Target sequence (a DUF6984 domain-containing protein from Betaproteobacteria): MRTLLDDEIPLLRRLLVLGGRQERTDHLLIEPLADGGMGSFRIGEFAAVRKLGYTAAEVHFSDADGILVTAVLNVDTQDQLFEVDVWKVDFSSLQRWPIEGAMASVPSSPLLLRTGSPPSEL

Starting binder, a nanobody: QVQLQESGGGLVQAGGSLRLSCAASGSVSSIRAMGWYRQAPGKQRELVAVILGTSIQYADSVKGRFTISRDNAKNTVYLQMDSLRPEDTAVYYCNAEVYTSRFEAYWGQGTQVTVSS

A model of the two together, with the target as the first chain:
Amino acid sequence: MRTLLDDEIPLLRRLLVLGGRQERTDHLLIEPLADGGMGSFRIGEFAAVRKLGYTAAEVHFSDADGILVTAVLNVDTQDQLFEVDVWKVDFSSLQRWPIEGAMASVPSSPLLLRTGSPPSEL
Amino acid sequence: QVQLQESGGGLVQAGGSLRLSCAASGSVSSIRAMGWYRQAPGKQRELVAVILGTSIQYADSVKGRFTISRDNAKNTVYLQMDSLRPEDTAVYYCNAEVYTSRFEAYWGQGTQVTVSS
């Protein structure tokens, strides 16, 4: 368990804004998840049993190797930040965290992530 | 559970074309992405093309030659492969990525594409 690295902050901050969240990032405790180095992490208390409540936001960005990455902010059933899930589409490790302005928001709906949209370029 | 059925593979001469199809069935409402990966003998599985929401990613080695498309009504993804080269020879796997509480990958059984010189 640790605080966020400086390079990790822009992603979480962007997800918080898109998800209408007000939490500060400077003292959050996180734990990286075993996802093959793609960058997923759990947020907050780790000793209690917690359940996913809802997905608050999603962004897309390109890794340093040009490969598409998606990142999702989840909130638990007690309305606490739960995790950031990251999937790089070739399943390789994340090489670079995105900076502000390098992320495209995904339009949200009540069932975020359940509807298909026409493909577009990033 | 999502089931994936590929079709369209086969033997083709270099410079030729093939079109792969992959139909998804089962619990398809949670599918976030569909795409194609390939594995040549003795190599690791590599990305070919994926549609994730409204975004498309191609591997550099296939850009300009391959085109991925999707028919949402049929939950089917297509890969149009033009200007085929011997190095495109591989088993091509369809992938569907489902997200409910985490990303989960579902894979087809694969279809062989062989490009002869």

The site is a surface of β-strands and adjoining loops. Target L68, W87, V89 and F91 form a nonpolar patch, met largely by the binder's framework and CDR2. Target E58, N74, E83 and D85 form a polar, acidic region within reach of CDR1 and CDR3. Both chains are numbered sequentially, without an antibody numbering scheme. All structures and outcomes here are a model's predictions, plausible but unverified by experiment.

## Mutant 1: Y99A

The Y99A variant is predicted to bind about as well as the starting design, which remains the current lead. In CDR3, Y99 rests against target V72 and D85 and hydrogen-bonds to target N74 and D85. Alanine makes no lasting contact, and the binder repositions. Despite its many contacts, the tyrosine seems dispensable in this setting.

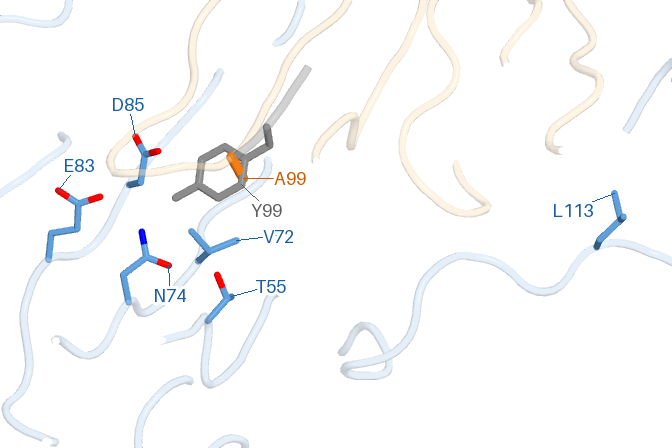
Y99A near target V72, N74 and D85, with the old side chain in gray, the new one in orange and target residues in blue. Dashes in these pictures mark polar contacts in a single prediction; the text follows the consensus of the predictions, so the two can differ.

## Mutant 2: R32K

The model estimates that R32K improves binding, and this mutant becomes the current lead. At this CDR1 position, arginine and lysine both form a salt bridge with target E58. The binder settles differently, perhaps around lysine's more compact charged group, but the contacts alone do not explain the gain.

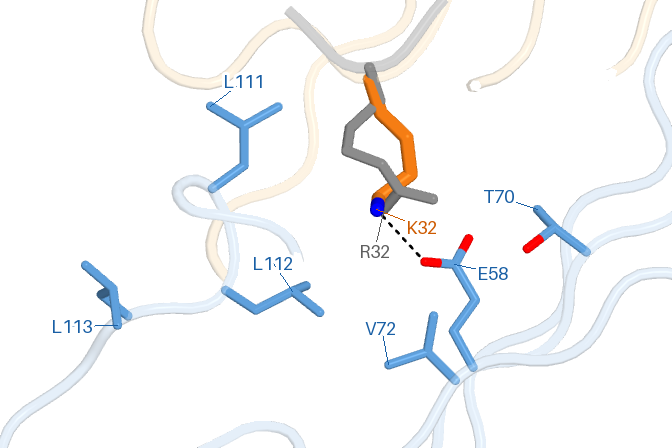
R32K beside target E58, T70 and V72.

## Mutant 3: S29A and Q57V

Carrying S29A and Q57V, the nanobody is probably a far weaker binder than the current lead. The model cannot place it reliably on the target. S29 in CDR1 has no stable contact to lose, whereas Q57 in CDR2 lies against target I67, L68 and V89 and hydrogen-bonds to the L68 backbone. Valine is shorter and its side chain cannot make that bond, so Q57V is the likelier cause, though it is not tested alone.

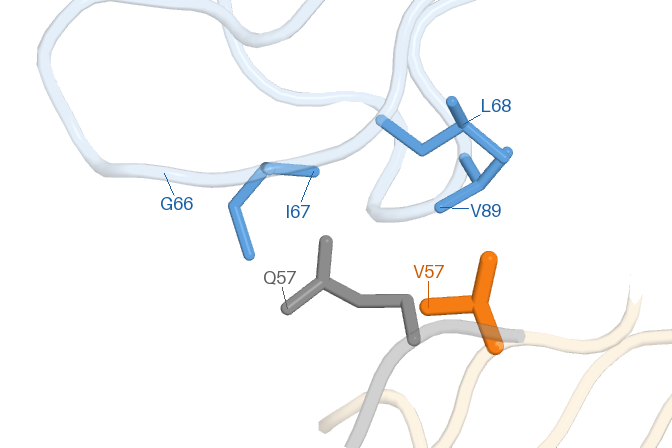
Q57V near target I67, L68 and V89.

## Mutant 4: S29R and S55L

With S29R and S55L, the binder likely ranks far below the current lead. No dependable binding geometry emerges. In the lead, S29 makes no regular contact, and S55 in CDR2 only grazes target H60 and L68. Leucine may be too bulky for that spot, but this pair cannot separate the two substitutions.

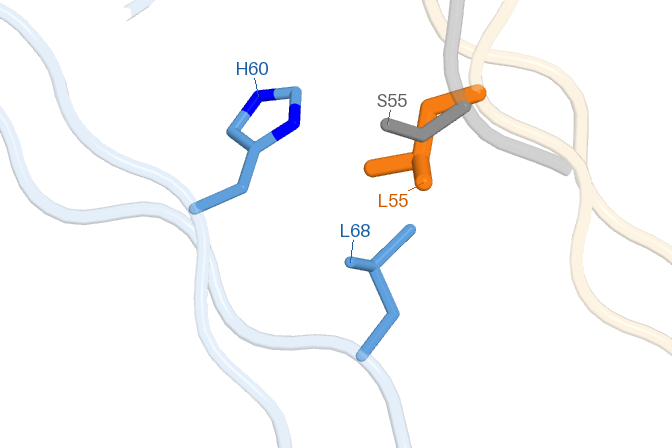
S55L near target H60 and L68, with the mutant superimposed on the earlier design's pose.

## Mutant 5: E97F and Y99L

Computationally, the mutant carrying E97F and Y99L binds less well than the current lead. In CDR3, E97 contacts target W87 and F91, while phenylalanine keeps only W87. Leucine at binder position 99 gives up the tyrosine's hydrogen bonds to target N74 and D85 and meets target T55 instead. The binder shifts, and its L52 leaves target W87. Since Y99A is tolerated in the starting design, the lost bonds are an incomplete explanation, and the new side chains may simply fit poorly.

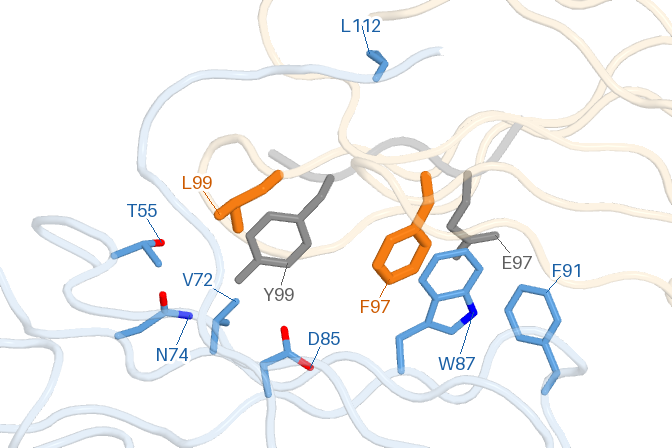
E97F and Y99L among target T55, N74, D85, W87 and F91.

## Mutant 6: T100A and F103H

With T100A and F103H in CDR3, predicted binding rises, and both pass into the current lead. F103 lies against target T70, D85, V86 and W87. Histidine keeps the packing with D85 and W87 and hydrogen-bonds to D85 through both side chain and backbone. The backbone of binder residue 100 switches its hydrogen bond from target R114 to N74.

In the new arrangement, binder Y99 bonds to target E58 in place of N74, and binder S101 bonds to target E83. Binder K32 loses its salt bridge, and binder L52 leaves target W87. A ring that can donate a hydrogen bond plausibly suits this acidic surface, although the gain belongs to the pair.

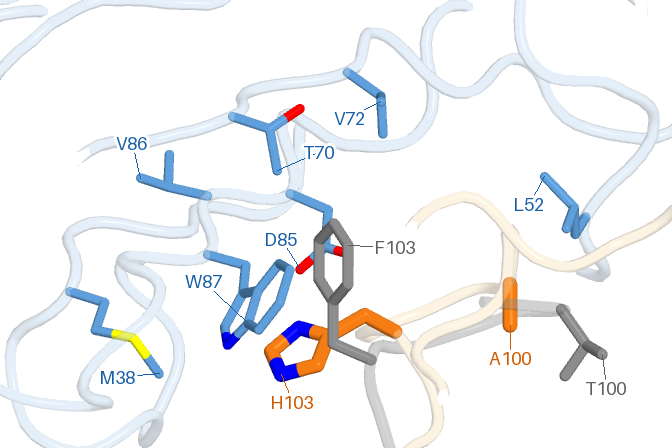
T100A and F103H with target T70, D85, V86 and W87.

## Mutant 7: R102G and H103F

The variant with R102G and H103F is predicted to be a much weaker binder than the current lead. R102 leans on target L33 and makes a backbone hydrogen bond to target E83, while glycine merely brushes target D85. Phenylalanine gives up the histidine's bonds to D85, and the earlier arrangement returns, with binder K32 on target E58 and binder Y99 on target N74. Both the lost polar contacts and glycine's flexibility could unsettle CDR3.

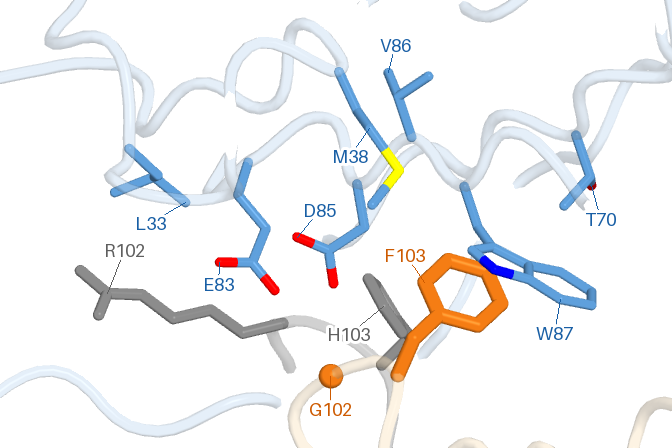
R102G and H103F near target L33, E83, D85 and W87.

## Mutant 8: L52N and A100I

The model estimates that L52N with A100I sharply diminishes binding relative to the current lead. Binder L52, in CDR2, nestles against target H60, L68 and T70. Asparagine hydrogen-bonds to target E58 and H60 but abandons L68 and T70. In CDR3, I100 loses the backbone bond to target N74. The new hydrogen bonds may not repay the lost nonpolar packing, though the branched isoleucine could also be responsible.

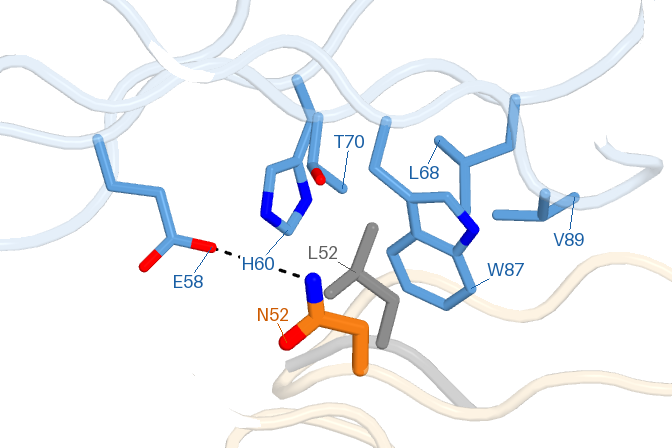
L52N facing target E58, H60, L68 and T70.

## Mutant 9: L52Q and S55H

Carrying L52Q and S55H, the nanobody probably binds far more weakly than the current lead. Like asparagine, glutamine bonds to target E58 and H60 at the expense of packing against L68 and T70. Binder S55 contacts target L68 in the lead, whereas histidine lies against target H60. Both substitutions thus withdraw from target L68, suggesting that covering this nonpolar side chain matters more than adding polar contacts nearby.

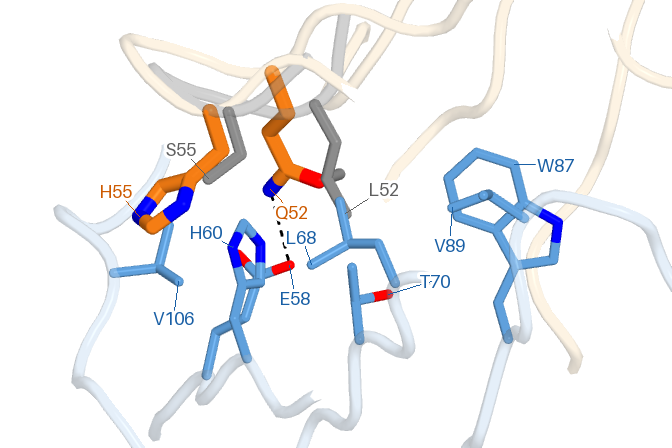
L52Q and S55H beside target E58, H60, L68 and T70.

## Mutant 10: K32T and L52I

With K32T and L52I, the binder likely falls far below the current lead. K32 now only skims the target, and threonine instead meets target R114. Isoleucine contacts target T70 and W87 but loses H60 and L68. As the binder moves, its Q57 leaves target I67 and its Y99 leaves target E58. Shape may matter as well as hydrophobicity at binder position 52, although K32T may share the cost.

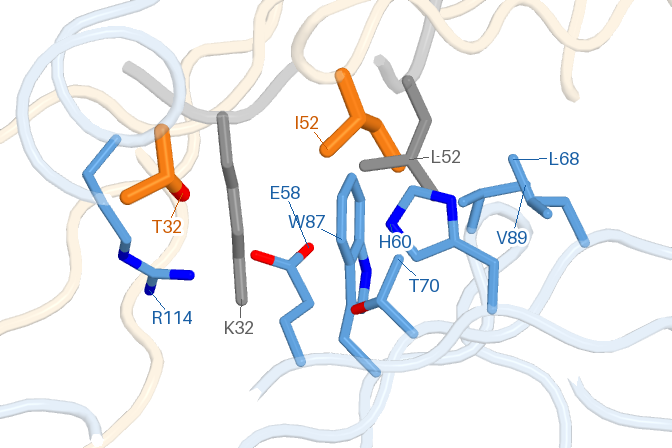
K32T and L52I with target H60, L68, T70, W87 and R114.

## Mutant 11: H103Y

Computationally, the H103Y mutant binds much less favorably than the current lead. Tyrosine sits against target T70, D85 and W87, much as phenylalanine does, and makes neither of the histidine's hydrogen bonds to D85. The binder slips toward its earlier arrangement, losing the bonds from its Y99 to target E58 and from its A100 to target N74. This single substitution isolates position 103, where the small, polar imidazole ring appears to support the loop's wider network.

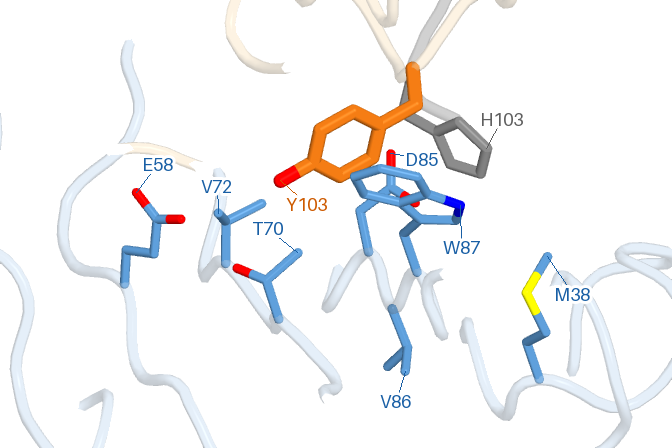
H103Y against target T70, D85 and W87.

## Mutant 12: S29R

With S29R alone, modelled binding holds steady, and the current lead is kept. Serine has no persistent partner, and arginine just reaches target L111. This tolerance points to S55L as the trouble in mutant 4, though that mutant is built on an earlier lead.

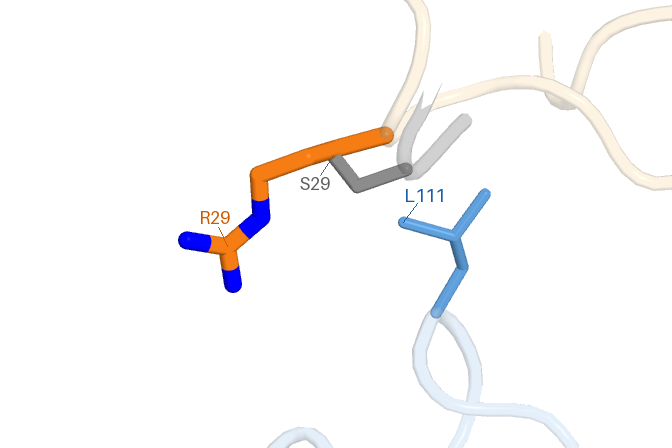
S29R near target L111.

## Mutant 13: E97V and A100S

The variant with E97V and A100S is predicted to bind more strongly than the current lead and replaces it. Valine keeps the glutamate's contact with target W87, and serine keeps the backbone bond to target N74. Binder A105 gains packing against target F91, while binder Y99 leaves target V72. Removing a negative charge beside an aromatic patch on an acidic target may help, but neither substitution is tested alone.

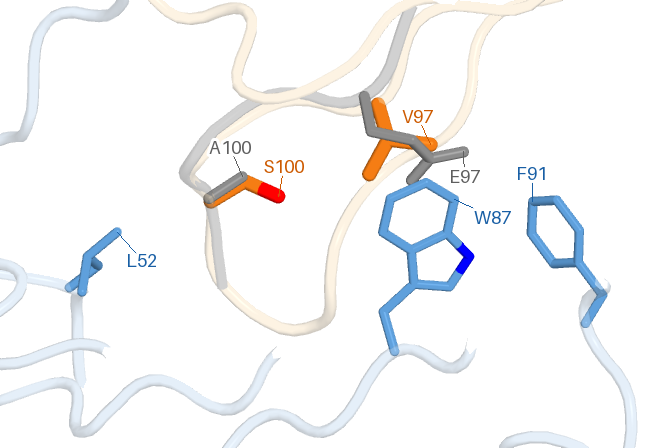
E97V and A100S with target L52, W87 and F91.

## Mutant 14: S30G and I31A

The model estimates that S30G with I31A weakens binding relative to the current lead. Neither original CDR1 residue holds a contact with the target, and the new glycine only grazes target L111. Yet CDR3 loses the bonds from Y99 to target E58 and from S100 to target N74. The effect seems indirect, perhaps because a smaller, more flexible CDR1 gives CDR3 less support.

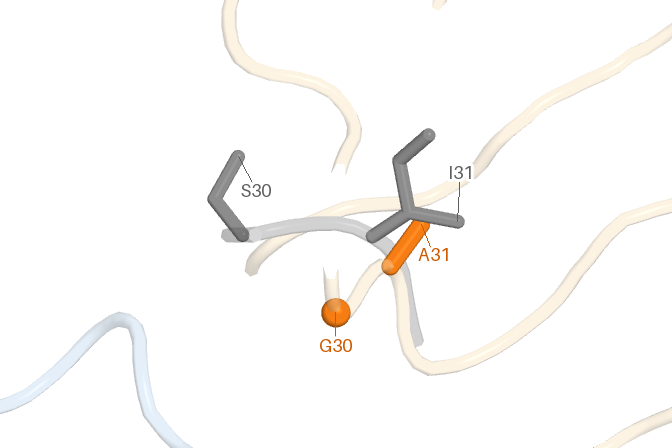
S30G and I31A, with the old binder superimposed on the new pose and no target residue close enough to draw.

## Mutant 15: N95K and S101T

Carrying N95K and S101T, the nanobody is probably a much weaker binder than the current lead. N95 lightly touches target W87 and F91, while lysine presses against F91. Threonine trades the S101 hydrogen bond to target E83 for contact with target L52. Binder R102 gains a salt bridge to E83, but the loop's backbone bonds to target N74 and E83 disappear, as does the contact of binder A105 with target F91. Either substitution could displace CDR3, and the salt bridge apparently does not compensate.

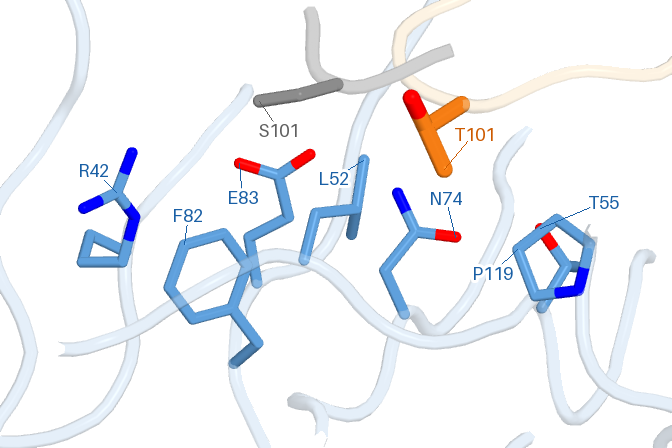
S101T near target L52, N74 and E83.

## Mutant 16: V97E and H103F

With V97E and H103F, both returns to starting residues, the binder likely ranks far below the current lead. Glutamate touches target F91 as well as W87, but restores a charge there. Phenylalanine again lacks the bonds to target D85, and the shifted loop loses those to target E58 and N74. The resemblance to H103Y suggests that losing histidine accounts for at least part of the drop.

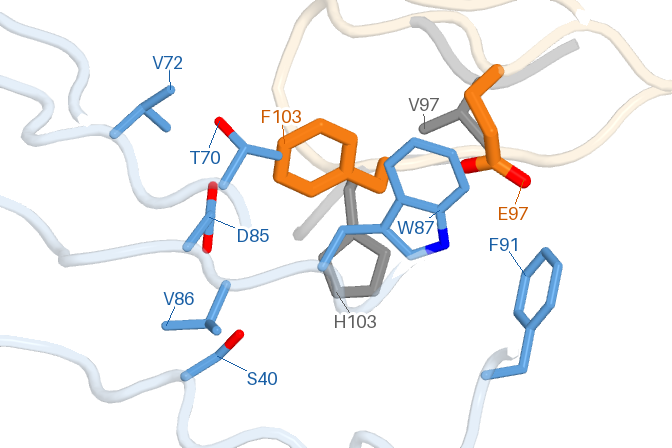
V97E and H103F among target T70, D85, W87 and F91.

## Mutant 17: S29D and S30M

With S29D and S30M, predicted binding is essentially unchanged, and the current lead stays. Neither CDR1 serine has a stable contact, whereas aspartate forms a salt bridge with target R114 and methionine rests on target T115. These partners lie near the end of the target chain, where mobility and exposure to water may make contacts worth little.

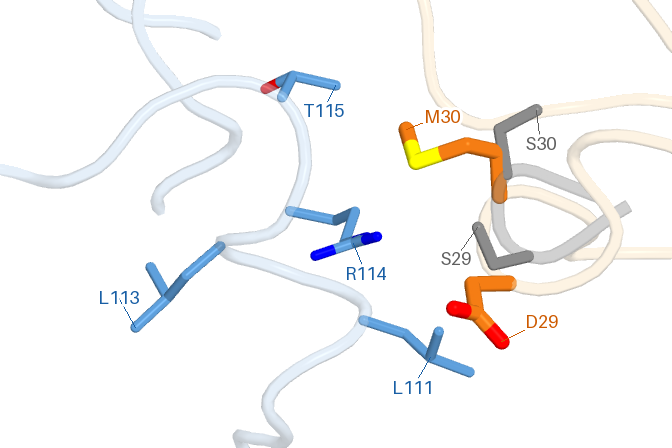
S29D and S30M beside target R114 and T115.

## What the target favors

The best design is mutant 13, which carries R32K, E97V, T100S and F103H and is predicted to bind far better than the start, with a confidently modelled interface.

Final sequence: QVQLQESGGGLVQAGGSLRLSCAASGSVSSIKAMGWYRQAPGKQRELVAVILGTSIQYADSVKGRFTISRDNAKNTVYLQMDSLRPEDTAVYYCNAVVYSSRHEAYWGQGTQVTVSS

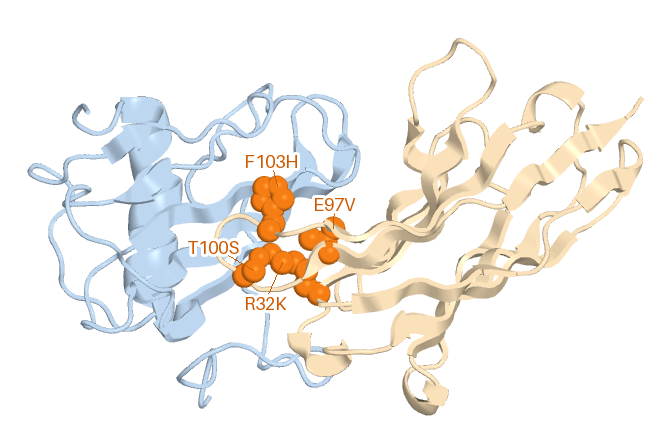
The final complex, with the target in pale blue, the binder in pale orange and side chains that differ from the start as orange spheres.

On the acidic region, the predictions favor a CDR3 that supplies well-placed hydrogen bonds. The clearest preference is histidine at binder position 103, bonding to target D85 while lying against W87. Around it, binder Y99 and S101 bond to target E58 and E83, and the backbones of a small residue at 100 and of R102 engage target N74 and E83. Lysine is preferred to arginine at binder position 32, though its salt bridge does not persist.

On the nonpolar patch, they favor binder L52 over target H60, L68 and T70, a small residue at 55, Q57 along the target L68 backbone, and probably a compact, uncharged residue at 97 against target W87. Binder Y37, L47, V50, A105 and W107 cover the target loop from V89 to F91.

The predictions disfavor larger aromatic rings at binder position 103. On the less direct evidence of paired substitutions, they also disfavor polar or β-branched residues at 52, bulk at 55, valine at 57, trimming CDR1 at 30 and 31, and changes that break the CDR3 backbone bonds. Added contacts with the target's C-terminal stretch bring no expected gain.